A minibinder against glucose-6-phosphate isomerase

The target is glucose-6-phosphate isomerase from Eubacteriales.

Target sequence: MRIVFDDIKESLAPNFKGGEKSFASRAYSDGKNKMMKGRLVPGASIGLHRHEGNCEMIYVLEGSGKMLYDGGEERLSAGDFHYCPEGHEHSFINDGDRDLVFIAVVPAQ

Starting binder sequence: SREFRKRIRELREEFERMKKNGASPNEVADMMEKLVKLLEDIKKNPEKYREELREAKKLMDAFEDEYIDA

In silico complex, binder last:
């Protein structure tokens, strides 16, 4: 099936997972998998959280940001892929001056 | 207040119906908007409505885990 994120209304989740500002997303879920086009404005973040019963895969479309992952740091930019396996924790921070836009998939494990 | 408690109950019931029957992506976005509005309204006087704030945050967290979880 084709998913057209542009046909999905963007929702704003303030202080998502304890982060800064809001996480904007266009989300589709089928009860097992969550699929979204996400956006963080400059200074916004998704707070540190652990994946339990699922994992997460993130592909960056635009911009750059800092990914905190299991006590370390990774920098992601357009074209980079991040994988957070089940049981691991991460946080995504837009510390740049452009919108950070990405695709995220959260499959049940 | 009874008003906030009523809004929380109604949104919790809607969330349970969405889980049982399935929800369209736009229904998910609309529910998020209602939850955000509820939290904003409670936060105008958070000391007066401490219990309602805790319950609304708990409902928001559960909703995010079900549909947004990123």
């Amino acid at each position: 099936m084709r998913i057209v994120f542009d046909d999905i209304k963007e929702s704003l989740a303030p202080n998502f997972k304890g982060g800064e500002k809001s996480f904007a997303s266009r989300a589709y879920s089928d009860g097992k998998n969550k699929m979204m086009k996400g956006r963080l404005v400059p200074g916004a973040s998704i707070g540190l959280h652990r994946h339990e019963g699922n994992c997460e895969m993130i592909y960056v479309l635009e911009g750059s940001g800092k990914m905190l992952y299991d006590g370390g740091e990774e920098r992601l930019s357009a074209g980079d892929f991040h994988y957070c396996p089940e049981g691991h924790e991460h946080s995504f921070i837009n510390d740049g001056d452009r919108d950070l836009v990405f695709i995220a998939v959260v499959p049940a494990q | 207040s009874r008003e906030f408690r009523k809004r929380i109950r109604e949104l919790r019931e809607e969330f349970e119906r969405m889980k049982k029957n399935g929800a369209s992506p736009n229904e998910v976005a609309d529910m998020m908007e209602k939850l955000v509005k509820l939290l904003e309204d409670i936060k105008k006087n958070p000391e007066k409505y401490r219990e309602e704030l805790r319950e609304a945050k708990k409902l928001m967290d559960a909703f995010e885990d079900e549909y947004i979880d990123a």

All structures and binding effects here are computed predictions, not experimental measurements.

The first trial is p.Asn26Trp+p.Ala29Ser, in the binder's second helix, where Asn26 hydrogen-bonds to the backbone of target Lys9 and Ala29 rests against that lysine. The predicted binding call is a loss. Both replacements touch Lys9, but the hydrogen bond disappears and binder Pro25 leaves target Tyr28. Either mutation could be responsible.

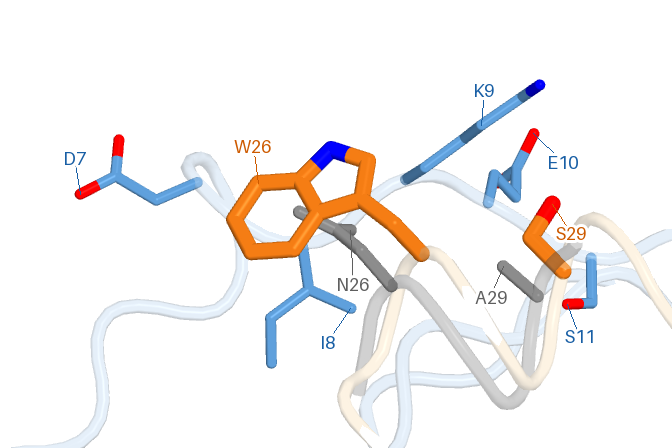
Mutations p.Asn26Trp+p.Ala29Ser beside target Asp7 to Ser11, with old side chains gray, new ones orange and target residues blue. Throughout, dashed lines are the polar contacts of just the one model drawn; the discussion ignores those that don't recur across predictions.

In p.Met32Gln+p.Glu64Leu, the second-helix methionine touches target Ser11 and Ala13, and the third-helix glutamate touches target Phe16. The pair enters as a predicted improvement and becomes the parent, the design that further mutations build on. Gln32 hydrogen-bonds to the backbone of target Leu12, while Leu64 covers Ala13 and Phe16. Both plausibly help, pairing an amide with exposed backbone and a hydrocarbon with a nonpolar patch.

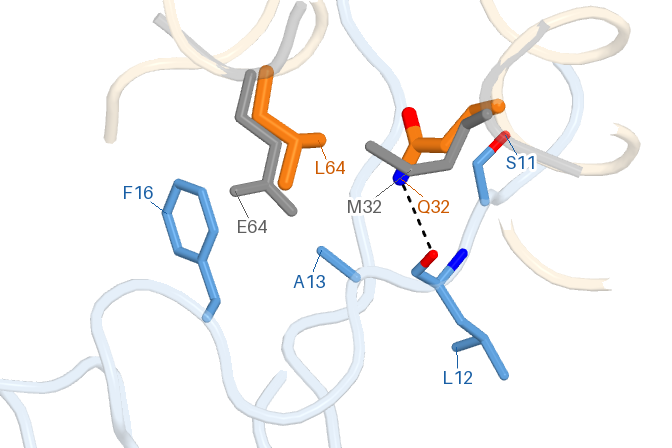
Mutations p.Met32Gln+p.Glu64Leu with target Ser11, Leu12, Ala13 and Phe16.

Next, p.Ser24Thr+p.Met31Leu+p.Glu33Asp alters a loop residue and two in the second helix. Only Glu33 has a steady partner, forming a salt bridge with target Lys9. The predicted outlook is positive, and all three are carried forward. Asp33 keeps the bridge, and both it and the backbone of binder Ala29 gain hydrogen bonds to target Ser11. The shorter acid may seat the helix better, though its effect is not isolated.

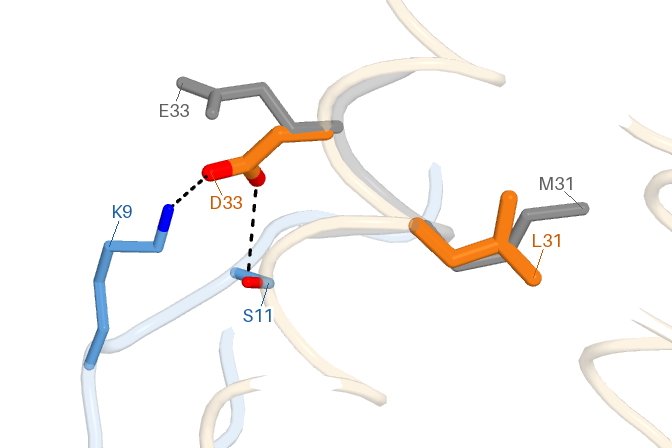
Mutations p.Met31Leu+p.Glu33Asp with target Lys9 and Ser11.

The trial p.Tyr67Lys+p.Ala70Tyr changes the binder's far end. Third-helix Tyr67 grazes target Ala27, Ser29 and Lys34; terminal Ala70 nestles against target Phe16, Phe23 and Met36, its backbone bonded to target His49. This binder is predicted to stick far worse than the parent. No reliable pose emerges, so contacts cannot explain why.

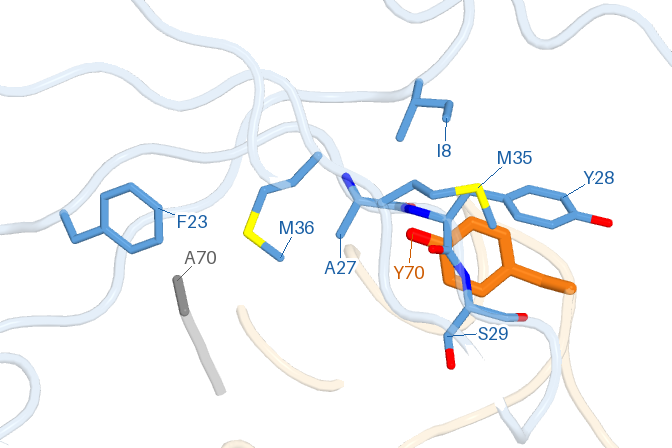
Mutation p.Ala70Tyr, laid onto the parent's pose, near target Phe23, Tyr28 and Met36.

With p.Ala29Val, a branched side chain replaces the methyl resting on target Lys9. The prediction flags a large affinity loss. Val29 touches target Lys9 and Ser11, and binder Asp33 loses its bonds to both. The added bulk probably disturbs a close fit.

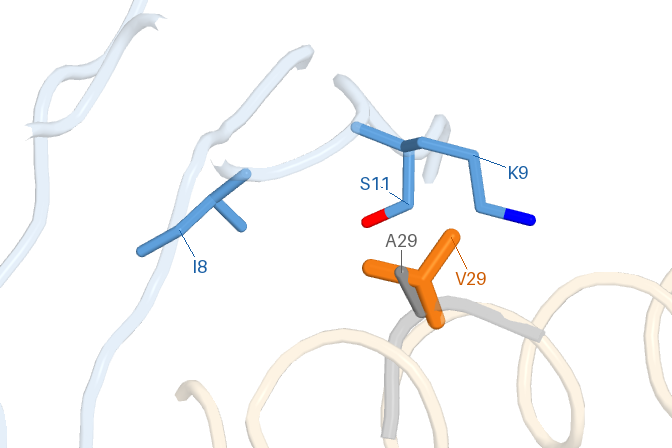
Mutation p.Ala29Val with target Ile8, Lys9 and Ser11.

The trial p.Lys43Glu+p.Glu55Arg+p.Met60Phe changes one second-helix and two third-helix residues, none in steady contact with the target. The variant is expected to bind about as before, and the parent stays. Phe60 reaches target Ala13 and Pro14, but the added contact brings no evident net benefit.

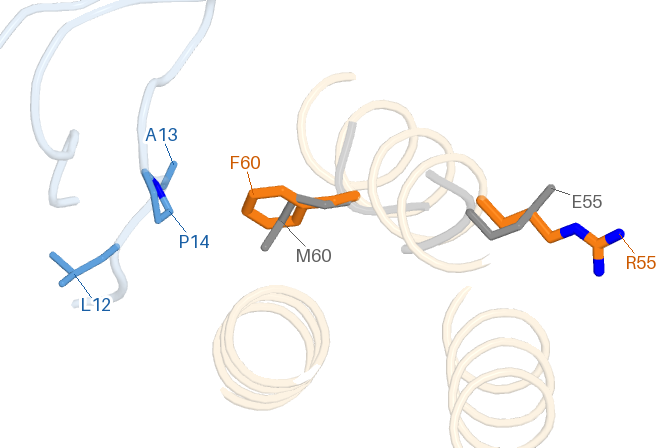
Mutations p.Glu55Arg+p.Met60Phe with target Leu12, Ala13 and Pro14.

At the start of the second helix, p.Pro25Asp replaces a ring lying against target Ile8 and Tyr28. The computed call is a large loss. Asp25 keeps only Ile8, and binder Asn26 loses a hydrogen bond to the backbone of target Asp7. A charged group seems a poor substitute on this nonpolar patch.

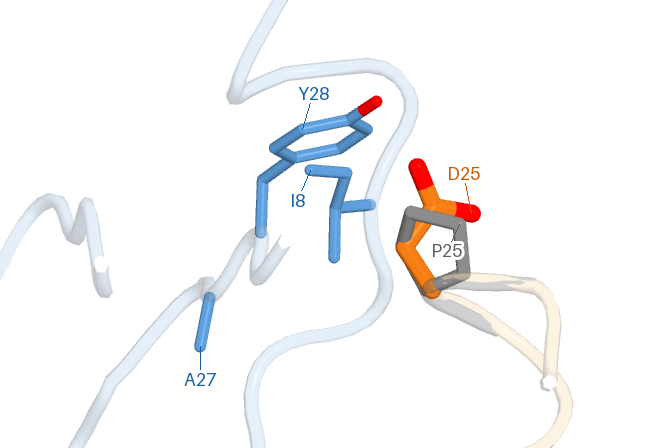
Mutation p.Pro25Asp with target Ile8, Ala27 and Tyr28.

In p.Tyr67Glu+p.Asp69Glu+p.Ala70Gln, the glancing tyrosine and pocketed alanine change along with tail residue Asp69, which bridges to target Lys17 and Lys34 and hydrogen-bonds to target Asn54. The prediction is a steep regression from the parent. The pose shifts: Glu67 and Gln70 bond to target Ser29, and Glu69 meets target Asp30. These contacts apparently cannot replace the abandoned pocket and salt bridges.

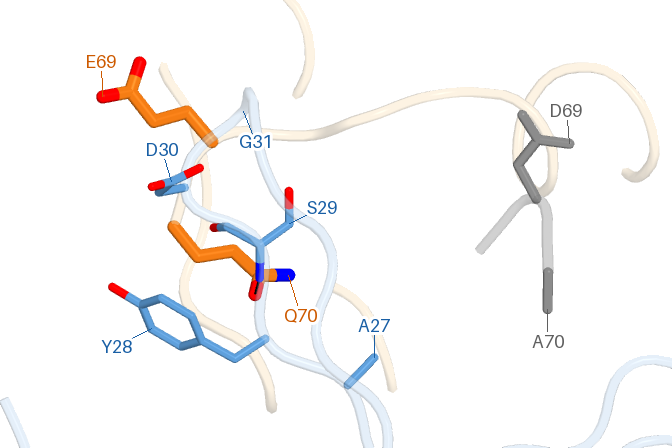
Mutations p.Asp69Glu+p.Ala70Gln by target Ala27 to Gly31, with the parent laid onto the new pose.

On its own, p.Ala70Phe enlarges the terminal methyl that faces target Phe16, Phe23 and Met36. The modelled outlook is negative. The ring keeps those partners and reaches deeper, to target residues including Ile46, Glu56 and Phe102, while the backbone of binder Asp65 loses its bond to target Lys34. Accommodating the ring may displace the helix end or partly bury the charge of Glu56.

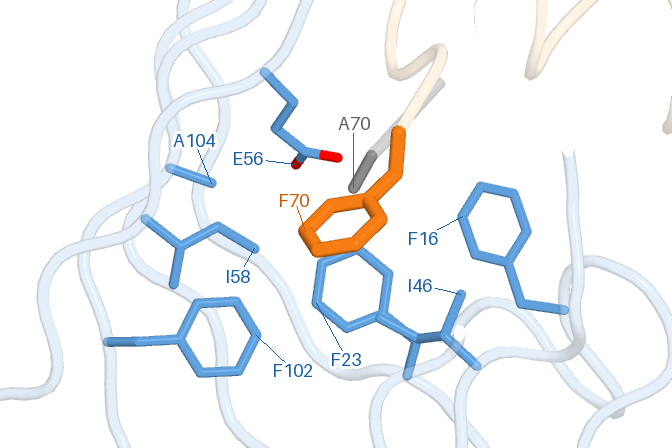
Mutation p.Ala70Phe among target Phe16, Phe23, Ile46, Glu56 and Phe102.

The mutation p.Ala29Pro replaces the second-helix alanine beside target Lys9 and Ser11. This binder is predicted to hold far less well than the parent. The contacts persist and offer no explanation, though proline lacks an amide hydrogen and may strain the helix.

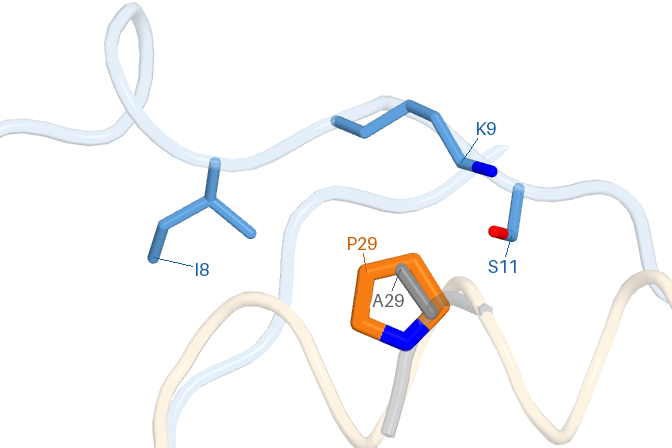
Mutation p.Ala29Pro with target Ile8, Lys9 and Ser11.

In the same helix, p.Asn26Asp+p.Asp30Trp replaces an amide bonded to the backbone of target Asp7 and Lys9, and an acid paired with that lysine. The computed flag is an affinity loss. Asp26 only skims Asp7, Trp30 finds no steady partner, and binder Ala29 loses its contacts. The missing salt bridge or repulsion between the aspartates could be the cause.

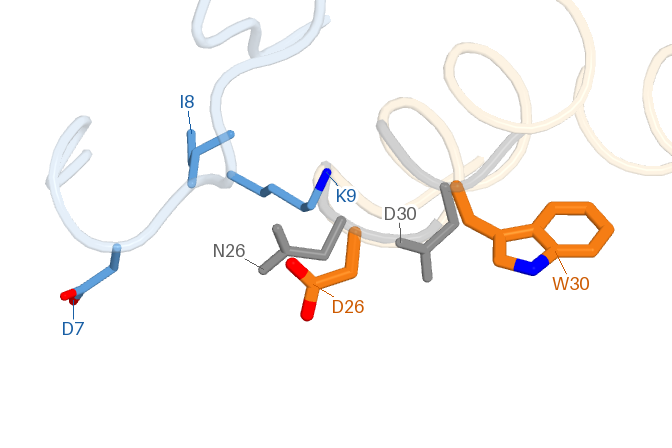
Mutations p.Asn26Asp+p.Asp30Trp with target Asp7, Ile8 and Lys9.

The mutation p.Glu66Gln neutralizes a third-helix residue that brushes target Ser29 and Lys34. With it in place, predicted binding is about as before, and the parent is kept. Gln66 remains peripheral, suggesting that the charge matters little. Binder Ala70 slips from target Phe16 at no apparent cost.

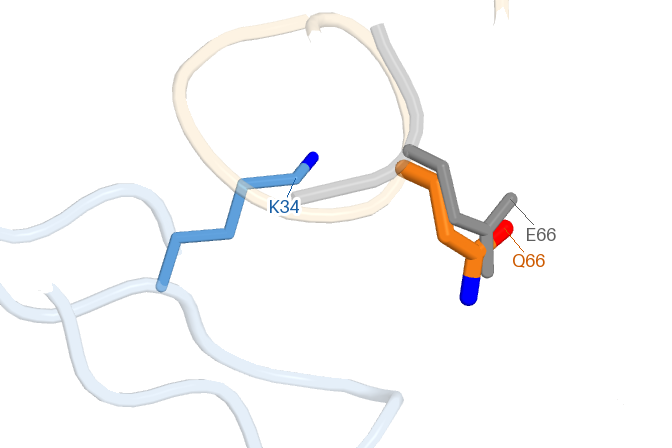
Mutation p.Glu66Gln with target Lys34.

The trial p.Ala29Tyr+p.Ile68Lys changes the alanine on target Lys9 and a third-helix isoleucine on target Phe16 and Phe23. The predicted call is a heavy loss. Tyr29 spreads over target Lys9 to Ser11, while binder Asn26 and Asp30 lose their polar links. Lys68 leaves Phe23 and bonds to target Ser11 and Ser25. Crowding at one site and charge at the other may both contribute.

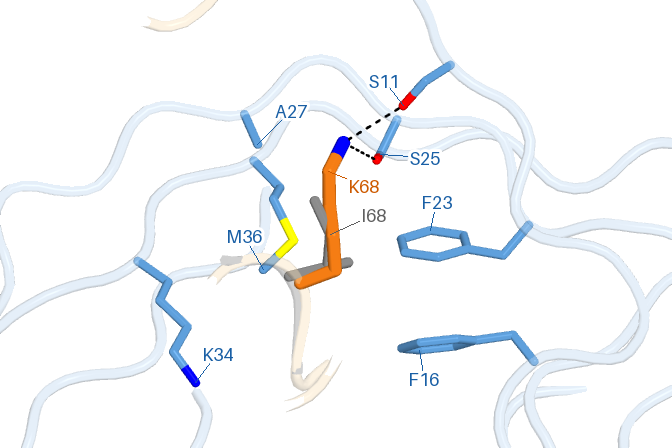
Mutation p.Ile68Lys with target Ser11, Phe16, Phe23 and Ser25.

With p.Tyr67Leu+p.Ala70Gly, the binder trims the lightly engaged tyrosine and removes the methyl facing target Phe23 and Met36. This registers as a large predicted regression. The binder cannot be placed with confidence, so blaming a looser, less hydrophobic tail is conjecture.

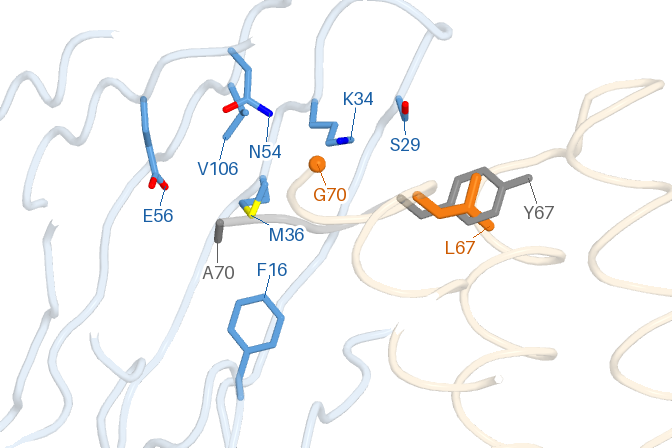
Mutations p.Tyr67Leu+p.Ala70Gly, laid onto the parent's pose, near target Phe16, Ser29, Lys34 and Met36.

The pair p.Pro25Lys+p.Glu66Ser replaces the proline on target Ile8 and Tyr28, along with the peripheral glutamate. The computed outlook is strongly negative. Lys25 merely grazes target Asp7 and Ile8, and Ser66 stays marginal. Since binder position 66 tolerates glutamine, losing the proline is the likelier cause.

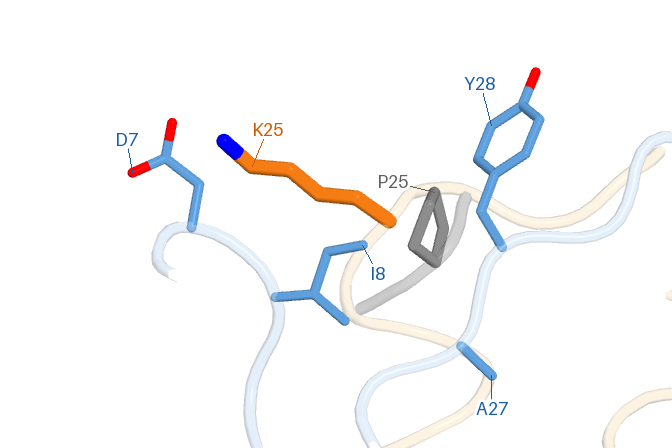
Mutation p.Pro25Lys with target Asp7, Ile8, Ala27 and Tyr28.

The mutation p.Met60Leu exchanges a third-helix residue with no lasting target contact. The binder bearing it is predicted to stick better and becomes the parent. Leu60 has no steady partner either, so direct contacts do not explain the gain; the less flexible leucine may firm up the binder's own packing.

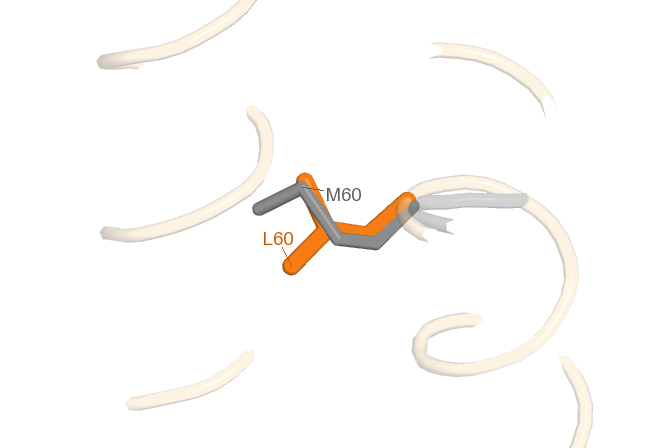
Mutation p.Met60Leu, with no target residue near enough to draw.

In p.Asp30Ser+p.Ala70Ile, the old aspartate pairs with target Lys9, and the alanine now rests on target Phe23 and Met36. The prediction flags a loss of affinity. Ser30 disengages, Ile70 extends to target Ile46, Glu56 and Phe102, and binder Ile68 leaves target Phe16. As with phenylalanine, filling the pocket may unsettle neighboring contacts, but the lost salt bridge could also be responsible.

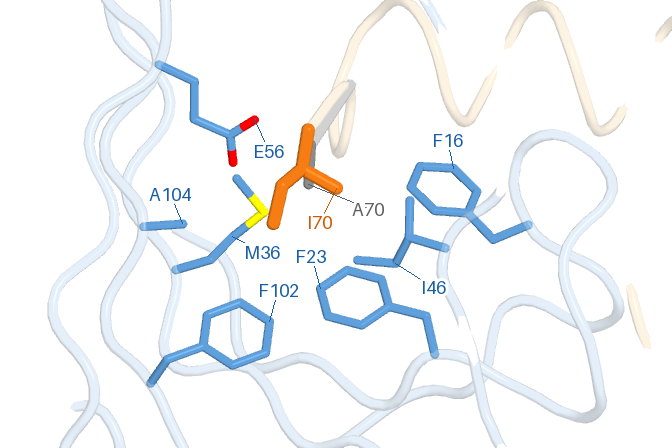
Mutation p.Ala70Ile among target Phe16, Phe23, Met36, Ile46, Glu56 and Phe102.

The trial p.Asn26Ala+p.Glu66Thr replaces the amide bonded to target Asp7 and Lys9, and the acid near target Ser29 and Lys34. The variant is expected to bind much as before and is not carried forward. Ala26 makes no steady contact and Thr66 stays at the edge, so the asparagine's hydrogen bonds appear dispensable, perhaps because water readily replaces them.

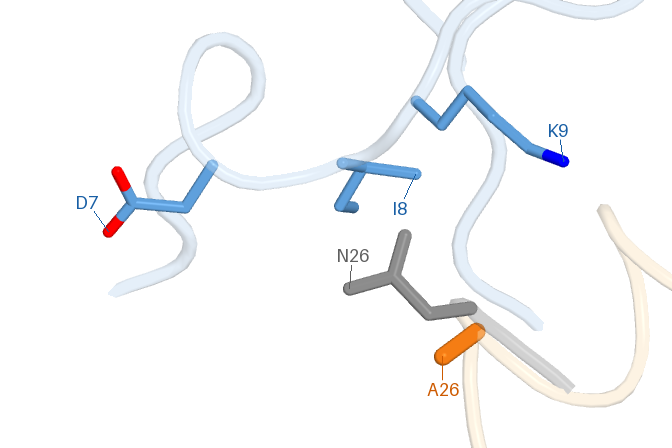
Mutation p.Asn26Ala with target Asp7, Ile8 and Lys9.

The pair p.Pro25Gly+p.Tyr67Ile removes the ring on target Ile8 and Tyr28 and the tyrosine skirting target Ala27, Ser29 and Lys34. The modelled call is a large loss. Both replacements touch only faintly, and binder Ile68 leaves target Phe23. Lost proline packing again fits, although the tyrosine may also matter.

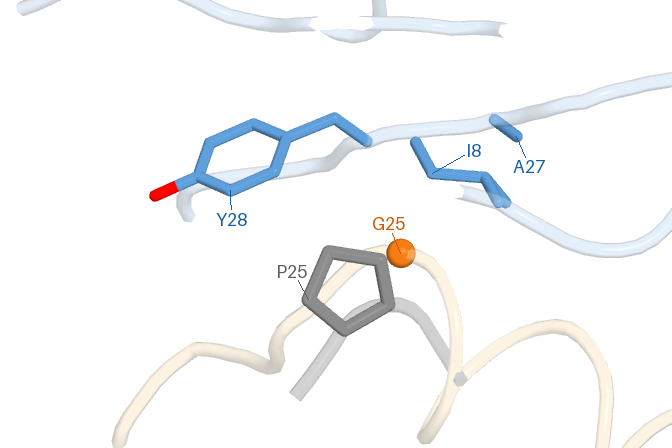
Mutation p.Pro25Gly with target Ile8, Ala27 and Tyr28.

The best design carries p.Ser24Thr+p.Met31Leu+p.Met32Gln+p.Glu33Asp+p.Met60Leu+p.Glu64Leu. It is predicted to bind far better than the starting binder, with a confidently modelled interface.

Final binder sequence: SREFRKRIRELREEFERMKKNGATPNEVADLQDKLVKLLEDIKKNPEKYREELREAKKLLDAFLDEYIDA

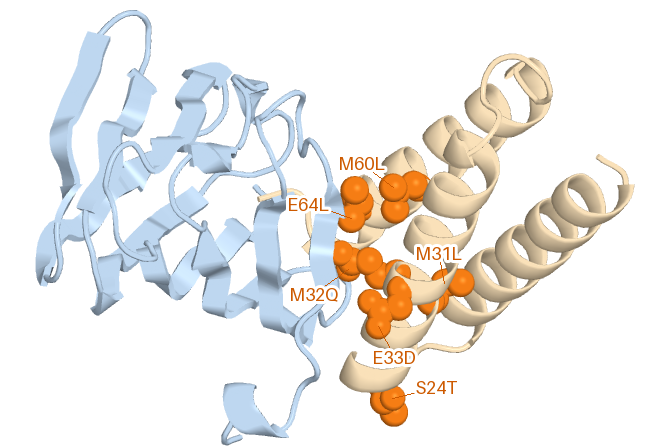
The final complex, with the target pale blue, the binder pale orange and side chains that differ from the start as orange spheres.

Along the binder's second helix, the predictions favor a close fit: proline at 25 against target Ile8 and Tyr28, alanine at 29, acids at 30 and 33 around target Lys9, and glutamine at 32 facing the backbone of target Leu12. At the far end they favor nonpolar Leu64, Ile68 and a small Ala70 across target Phe16, Phe23 and Met36, with binder Asp65 and Asp69 meeting the charges of target Lys17 and Lys34. Leucine is preferred at binder position 60, despite making no steady contact. Only the preferences at 29, 60 and 70 are isolated by single mutations; the rest are inferred from contacts and combined changes.

Binder position 66 appears tolerant, as does position 26 toward alanine. The predictions disfavor replacing Pro25 or Ala29, enlarging Ala70 even when that adds contacts, and combinations that remove Asp30, Tyr67, Ile68 or Asp69 from the binder.